The target is a phage protein from Gorganvirus, possibly a single domain of it.

Target sequence: MLIDLNDYESVLLKDATEAELEEAKVYLKTKIDIIRLQLEIDGKENIKWYSDAQYARIKTSEQLMFVDNRLKEIRRAHNEECSKRKKVKDYLIAHLKSIITEDEFNKLLDEANK

Starting antibody Fv, numbered sequentially along its heavy (H:) and light (L:) chains: VH: EVQLQQSGAELVKPGASVKLSCTASGFSFLVYNMHWVKQRPEQGLEWIGRIDAFIGLIKYDPKFQGKATITADTSSNTAYLQLSSLTSEDTAVYYCARLRYDSYWGQGTTLTVSS VL: DIVLTQSQKFMSTSVGDRVSVTCKASQNVGSYLAWYQQKPGQSPKALIYSASNRASGVPDRFTGSGSGTDFTLTISNVQSEDLAEYFCQQYYGEVWTFGGGTKLEIK

Computed backbone of the complex, before any changes:
Amino acid sequence: MLIDLNDYESVLLKDATEAELEEAKVYLKTKIDIIRLQLEIDGKENIKWYSDAQYARIKTSEQLMFVDNRLKEIRRAHNEECSKRKKVKDYLIAHLKSIITEDEFNKLLDEANK
Amino acid sequence: EVQLQQSGAELVKPGASVKLSCTASGFSFLVYNMHWVKQRPEQGLEWIGRIDAFIGLIKYDPKFQGKATITADTSSNTAYLQLSSLTSEDTAVYYCARLRYDSYWGQGTTLTVSS
Amino acid sequence: DIVLTQSQKFMSTSVGDRVSVTCKASQNVGSYLAWYQQKPGQSPKALIYSASNRASGVPDRFTGSGSGTDFTLTISNVQSEDLAEYFCQQYYGEVWTFGGGTKLEIK
């Protein structure tokens, strides 16, 4: 899905995947760069156009902020899940070591690393 | 204050082309994407496509590729829909719209394709 | 393409009633769903965006609900001016699509 982000509220981003958000980020960064270039080239000869283009830059930057914030939320949740899985893994390893010998554990570890 | 003013009704012959216009006031096409929608009484609403006029990015429904051409003139704050190789299937009301949160629609342009 | 199905083409009701218009998507669209009202001879008007948020100036008697594939527009305390056709519309996909419409008649 290409996210069509003329909506500056974050409600649209709740259901977006990390991949869709990364695609939106590239699009929004590119759009901001193009707006900045056109503002530099055209200057202020058309005051209404220049004003509208500055507003477009500000709104596009706002949309990029919402995308970045949503990406941070997804990544934070992933890191928290990984930390929880590590705790479960550490507990299971400790428990396994309490019921088998070190040689038996090392054999299992060697098999897992193949 | 937000208005979308569309061009007047068109009566055209099969095989011709037509270019419909939509001029915005109260907001700029530099900020908002513009959409075109086709409406026929028995077929309902069909999304034709949209344009991001600032970067020239256009998206069409594949059903309208080759039939419809969406353009914009940001200096006049006007979007255009060109329809080519007209047939009776193109007889419809065509809307331009700023969609999503607070949607705004033009008044519609009736296109009649008749021998 | 994401197909939106409004199973009821016509509905008839009376002033003061409560009616529900349904919309089913052929795939998960999250909450990227809008509802539009079109009165006879008029352009469409947005009622609901993001599945459940009322557009500016829309009366409280219009409520949207659902997510994913099943969506409902509920009109409480129906008024005579609610005579219209109601469309759902998804904006999740690259190609935006509309439901087939539900015509509401008021007796």

All structures and binding outcomes here are computed predictions, not measurements.

The first mutant changes H:Val31 to Phe, H:Tyr101 to His, L:Tyr32 to Trp and L:Glu94 to Trp, and is expected to be a weaker binder than the starting design. Originally, H:Val31 in CDR-H1 rests against the target's Tyr55 and Ala56 (target residues carry no prefix), while L:Tyr32 hydrogen-bonds to the backbone of Leu12 and Ala16. Larger rings may fit these sites poorly, but the mutant cannot be placed reliably.

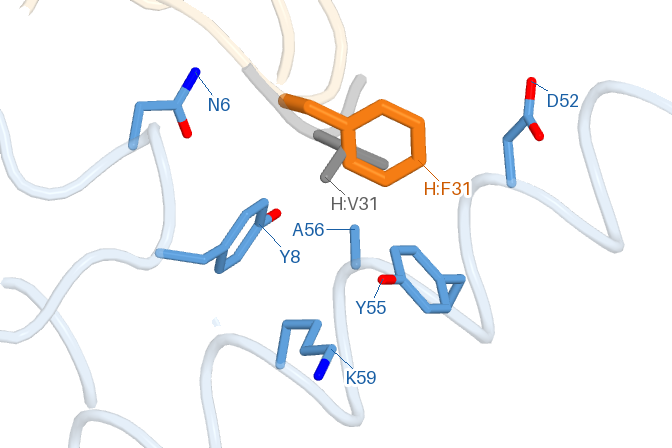
H:Val31 to Phe near Tyr55 and Ala56, with the old side chain gray, the new one orange and target residues blue. Throughout, dashed lines are the polar contacts of just the one model drawn; the text goes by what most predictions agree on, which may be fewer bonds.

With H:Val31 to Pro, H:Phe54 to Ser, H:Leu57 to Arg and L:Tyr49 to Val, predicted binding is greatly reduced. In CDR-H2, H:Phe54 covers Ile35, Gln38, Ala53 and Ala56, and H:Leu57 lies against Tyr27. Polar replacements could spoil this packing, and proline could distort CDR-H1, though no dependable complex emerges to show either.

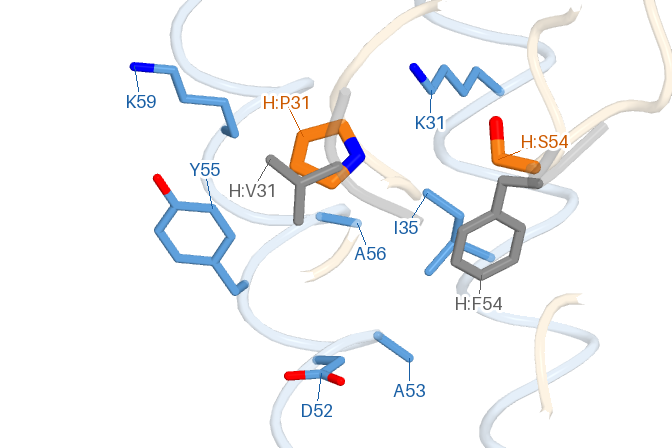
H:Phe54 to Ser and H:Val31 to Pro, with Ile35, Ala53, Tyr55 and Ala56.

Combining H:Asp52 to Gly, H:Phe54 to Met, L:Tyr32 to Glu and L:Tyr92 to Gln gives what is expected to be a much weaker binder. Its placement is uncertain, but glycine cannot reproduce the salt bridge from H:Asp52 in CDR-H2 to Lys31, or its hydrogen bond to Tyr27. Both light-chain rings that touch Met1 also disappear.

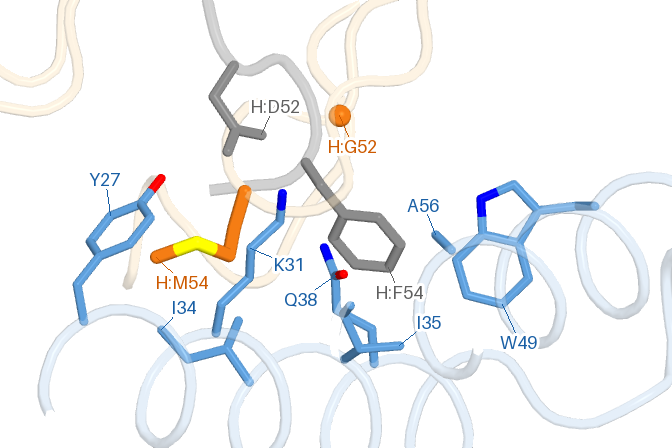
H:Phe54 to Met and H:Asp52 to Gly, with Tyr27, Lys31 and Ile35.

When H:Asn33 changes to Ser and L:Ser31 to Arg, predicted binding is sharply reduced. H:Asn33 hydrogen-bonds to Asp4 and Asn6 in a target loop, and L:Ser31 in CDR-L1 to Asp15. Serine may be too short for one site and arginine too long for the other, although neither can be positioned with confidence.

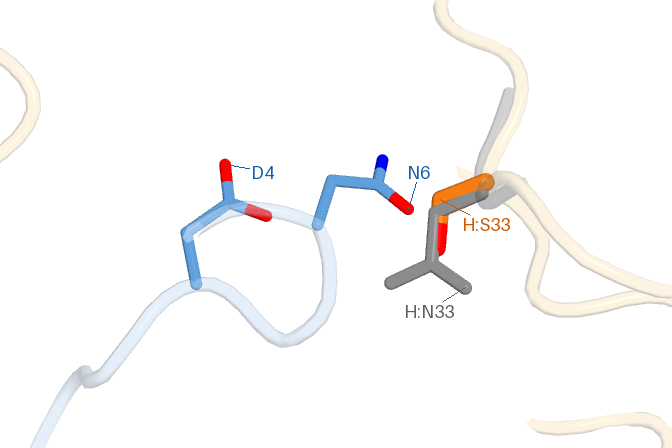
H:Asn33 to Ser beside Asp4 and Asn6.

The next mutant carries H:Val31 to Leu, H:Phe54 to Ala and H:Tyr101 to Ser. Predicted binding is improved, and it becomes the current lead. Leucine keeps the contacts with Tyr55 and Ala56 and extends to Lys59. Alanine gives up most of the phenylalanine's packing, yet the H:Leu30 backbone gains a hydrogen bond to Lys31, perhaps because the smaller residue lets the loops settle closer. Position 101 in CDR-H3 only grazes Glu9 before and after. No single change can be credited.

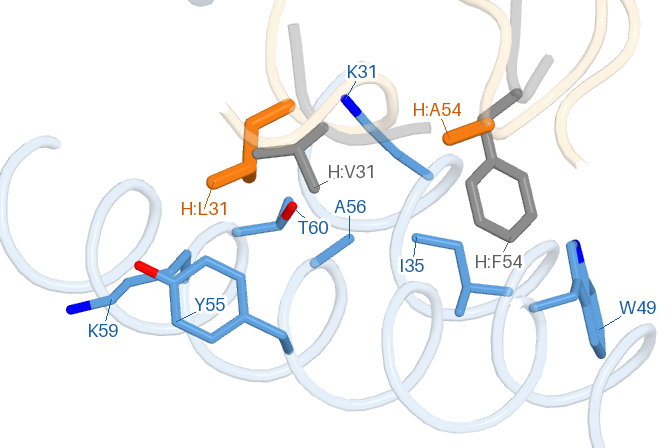
H:Val31 to Leu and H:Phe54 to Ala, with Lys31, Ile35, Tyr55, Ala56 and Lys59.

After H:Tyr32 to Phe, H:Leu99 to Ser and L:Asn53 to Ala, predicted binding is essentially unchanged, so the current lead stays. The phenylalanine packs against Asn6 and Asp7, where tyrosine only brushed Asn6, and the serine in CDR-H3 adds a hydrogen bond to Asp4. Such polar bonds often merely replace bonds to water, which may be why they bring no net gain.

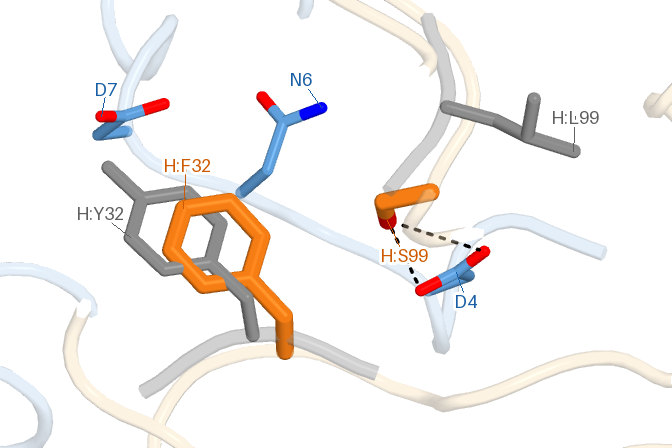
H:Tyr32 to Phe and H:Leu99 to Ser, with Asp4, Asn6 and Asp7.

A mutant with H:Arg50 to Lys, H:Ile55 to Lys and H:Arg100 to Asp is expected to be a far weaker binder, and has no credible pose. H:Ile55 in CDR-H2 normally packs against Tyr27, Lys31 and Ile34, and H:Arg100 in CDR-H3 forms a salt bridge with Asp7. Lysine near Lys31 and aspartate near Asp7 would each bring like charges together.

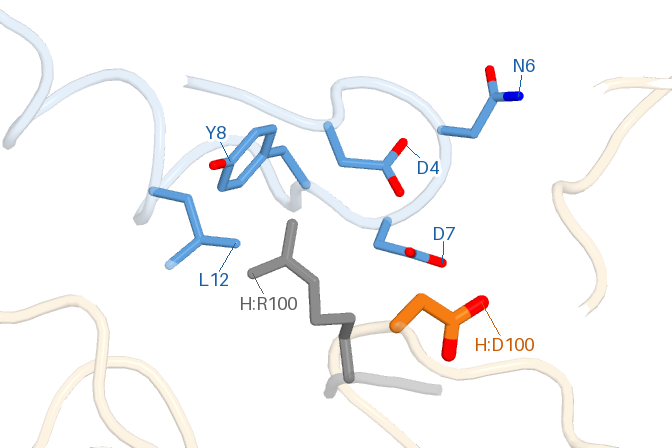
H:Arg100 to Asp near Asp4 and Asp7, with the mutant laid onto the earlier design's pose.

Changing H:Ala54 to Tyr and the framework residue L:Tyr49 to Trp leaves predicted binding greatly reduced. The old residues make only glancing contacts, alanine with Lys31 and Ile35, tyrosine with Glu9 and Val11. Added bulk may obstruct the current lead's fit, but phenylalanine was accommodated at H:54 initially, and the unresolved pose cannot show which change is responsible.

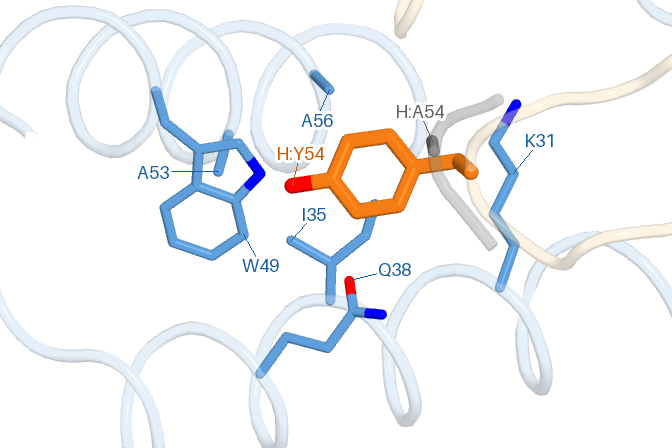
H:Ala54 to Tyr among Lys31, Ile35, Gln38 and Trp49.

With H:Asp52 to Thr, H:Ile55 to Pro and H:Arg100 to Gly, the antibody is expected to be a weaker binder. Threonine loses the salt bridge to Lys31 and the hydrogen bond to Tyr27. Proline touches Tyr27 and Thr30 but no longer Lys31 or Ile34. Glycine forfeits the salt bridge to Asp7, although H:Asn33 and L:Trp96 now reach that residue. The loosened hold of CDR-H2 is a plausible cause.

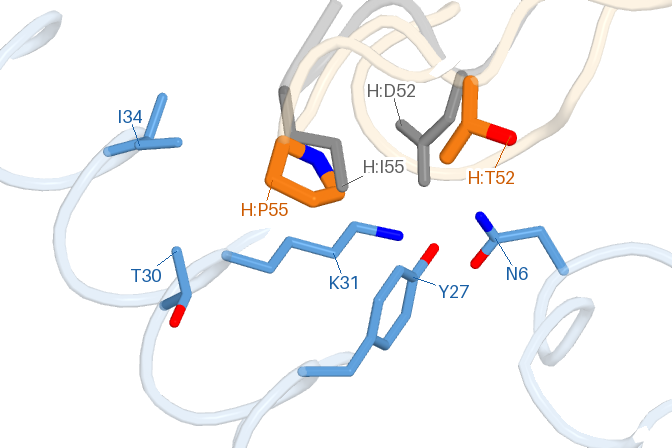
H:Ile55 to Pro and H:Asp52 to Thr near Tyr27, Thr30, Lys31 and Ile34, with the old binder laid onto the new pose.

For H:Leu99 to Met, L:Tyr32 to Glu and L:Glu94 to Tyr, predicted binding is reduced. In the current lead, L:Tyr32 in CDR-L1 hydrogen-bonds to Glu20, and L:Glu94 in CDR-L3 to the Met1 backbone. Both bonds vanish, while methionine merely brushes Asp7. Glutamate at L:32 probably suits the acidic surface poorly, and removing the like charge near Glu23 from L:94 does not compensate.

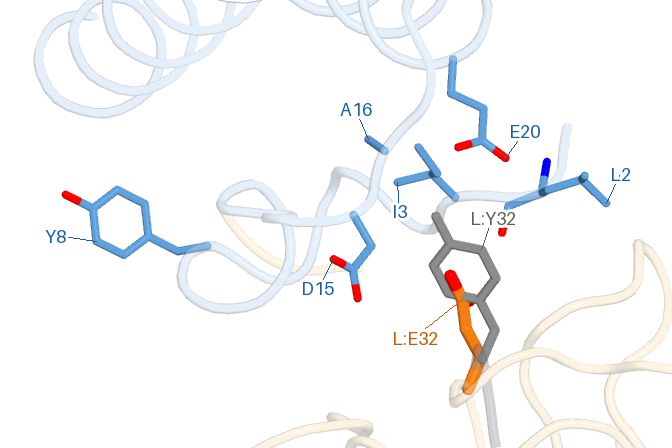
L:Tyr32 to Glu near Asp15, Ala16 and Glu20.

Pairing H:Ser28 to Thr with H:Asn33 to His, both in CDR-H1, yields what is expected to be a stronger binder, and this becomes the current lead. Threonine rests on Tyr55 as serine did. Histidine gives up the hydrogen bond to Asp4, but bonds to Asn6 through its backbone and newly to Tyr27. Linking the target's loop and helix in this way may explain the gain, though the change is not tested alone.

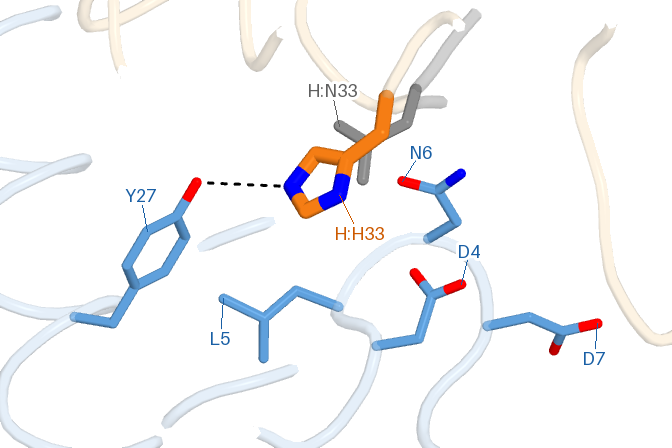
H:Asn33 to His, with Asp4, Asn6 and Tyr27.

When H:His33 changes to Asn, H:Asp52 to Trp and H:Ile55 to Met, predicted binding is severely reduced. All three original residues contact Tyr27, and no trustworthy pose remains without them. Tryptophan cannot form the salt bridge to Lys31 and probably crowds the site.

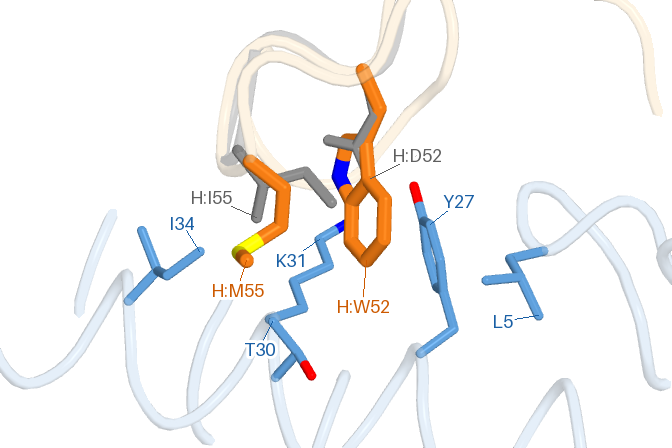
H:Asp52 to Trp and H:Ile55 to Met near Tyr27, Lys31 and Ile34, with the mutant laid onto the earlier design's pose.

The mutant bearing H:Tyr32 to Thr, H:Asp52 to Gly and H:Arg100 to Ile is expected to be a much weaker binder. It removes a ring lying against Asn6, the acidic partner of Lys31, and an arginine now paired with Asp4. Its binding mode is undetermined, but losing H:Asp52 again accompanies a setback.

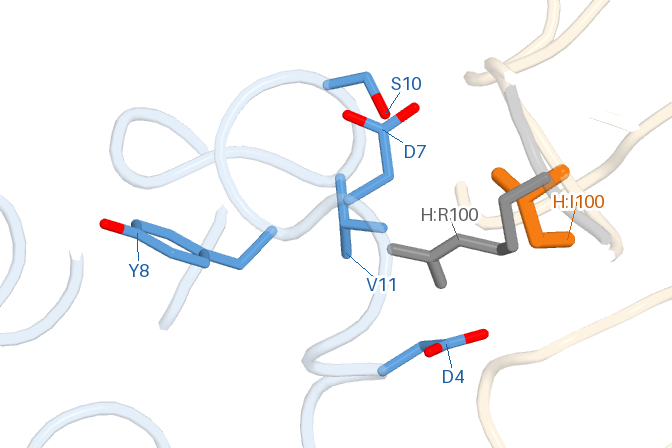
H:Arg100 to Ile near Asp4 and Asp7, with the mutant laid onto the earlier design's pose.

With H:Leu30 to Tyr and L:Tyr49 to Leu, predicted binding is greatly reduced. The new tyrosine in CDR-H1 keeps Ala53 and Ala56 and adds contacts with Ile35 and Gln38, but the backbone hydrogen bond to Lys31 disappears, as does the bond from L:Tyr32 to Glu20. The ring may displace the loop. L:49 has no persistent target contact in either form, so any effect there is probably indirect.

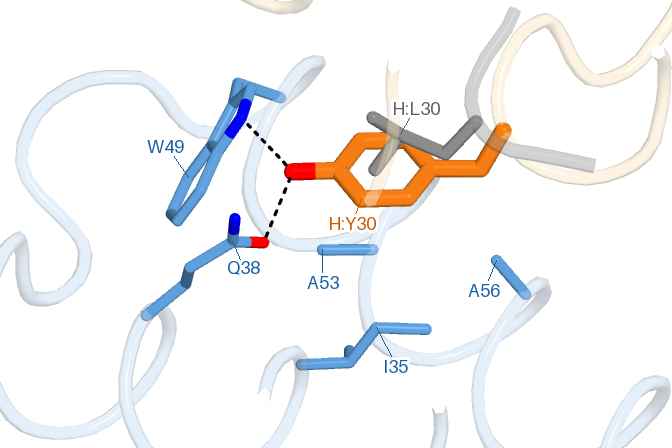
H:Leu30 to Tyr among Ile35, Gln38, Ala53 and Ala56.

Introducing H:Tyr32 to Ser, H:Leu57 to Val, L:Tyr49 to Arg and L:Tyr92 to Phe is expected to give a weaker binder. Packing is lost from H:32 to Asn6, H:57 to Tyr27 and L:92 to Met1, and arginine finds no lasting partner. The antibody shifts on the target, and H:Leu30 loses its backbone bond to Lys31, suggesting that a change in overall seating contributes.

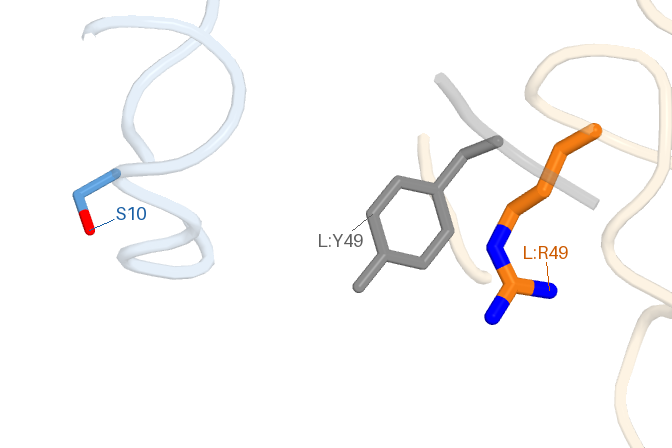
L:Tyr49 to Arg, with Ser10.

Another mutant combines H:Phe29 to Leu, H:Leu57 to Asn, H:Arg100 to Gly and L:Asn53 to Ser. Predicted binding is improved, making it the current lead. Glycine surrenders the salt bridge to Asp4, asparagine only skims Tyr27, serine grazes Lys14, and H:29 stays clear of the target. These contacts do not explain the gain, though a new bond from the H:Leu31 backbone to Lys31 may help. Gly100 also appeared in a weaker mutant, so its value is uncertain, but the arginine is evidently dispensable here.

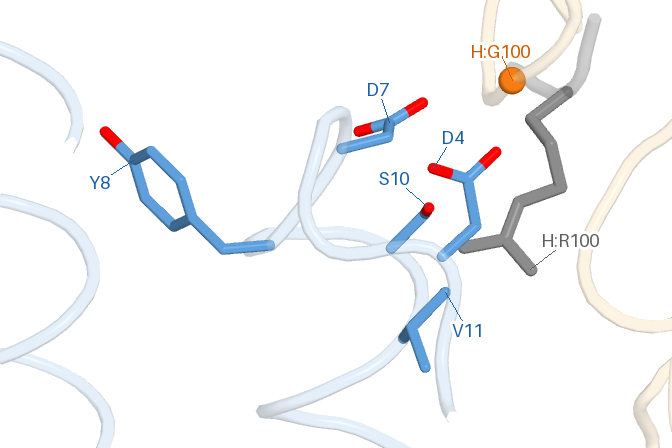
H:Arg100 to Gly near Asp4 and Asp7.

This design is the best overall and is expected to be a much stronger binder than the start, although its modelled interface is only moderately certain. It carries H:Thr28, H:Leu29, H:Leu31, H:His33, H:Ala54, H:Asn57, H:Gly100, H:Ser101 and L:Ser53.

Final sequence: VH: EVQLQQSGAELVKPGASVKLSCTASGFTLLLYHMHWVKQRPEQGLEWIGRIDAAIGNIKYDPKFQGKATITADTSSNTAYLQLSSLTSEDTAVYYCARLGSDSYWGQGTTLTVSS VL: DIVLTQSQKFMSTSVGDRVSVTCKASQNVGSYLAWYQQKPGQSPKALIYSASSRASGVPDRFTGSGSGTDFTLTISNVQSEDLAEYFCQQYYGEVWTFGGGTKLEIK

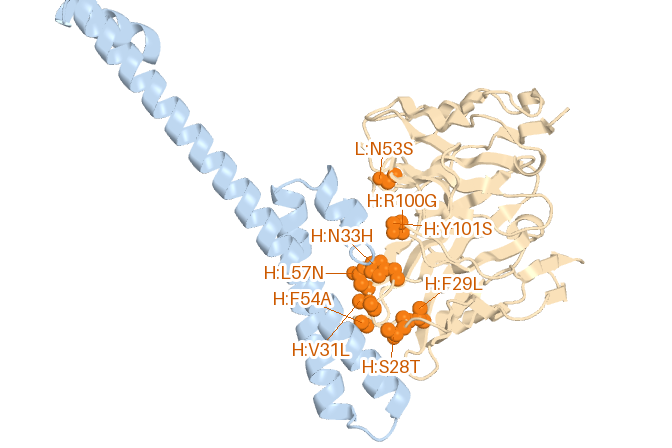
The whole final complex, with the target pale blue, the binder pale orange and side chains that differ from the start as orange spheres.

The predictions favor an interface centered on the target's Tyr27 and Lys31. Aspartate at H:52 engages both, histidine at H:33 hydrogen-bonds to Tyr27, and the backbone at H:30 and H:31 bonds to Lys31. Around this polar core they favor aliphatic side chains: leucine at H:30 against Trp49 and Ala53, leucine at H:31 against Tyr55, Ala56 and Lys59, a small alanine at H:54 beside Ile35, and isoleucine at H:55 against Tyr27 and Ile34. The acidic patches are met by neutral residues, with H:Ser101 bonding to Asp7, L:Tyr32 to Glu20, and L:Trp96 resting on Asp4.

The predictions disfavor replacing H:Asp52, H:Ile55, L:Tyr32 or L:Tyr49, putting aromatic rings at H:30 or H:31, and placing like charges near Lys31 or the acidic patches. Since every mutant carries several changes, these preferences are inferred from combinations.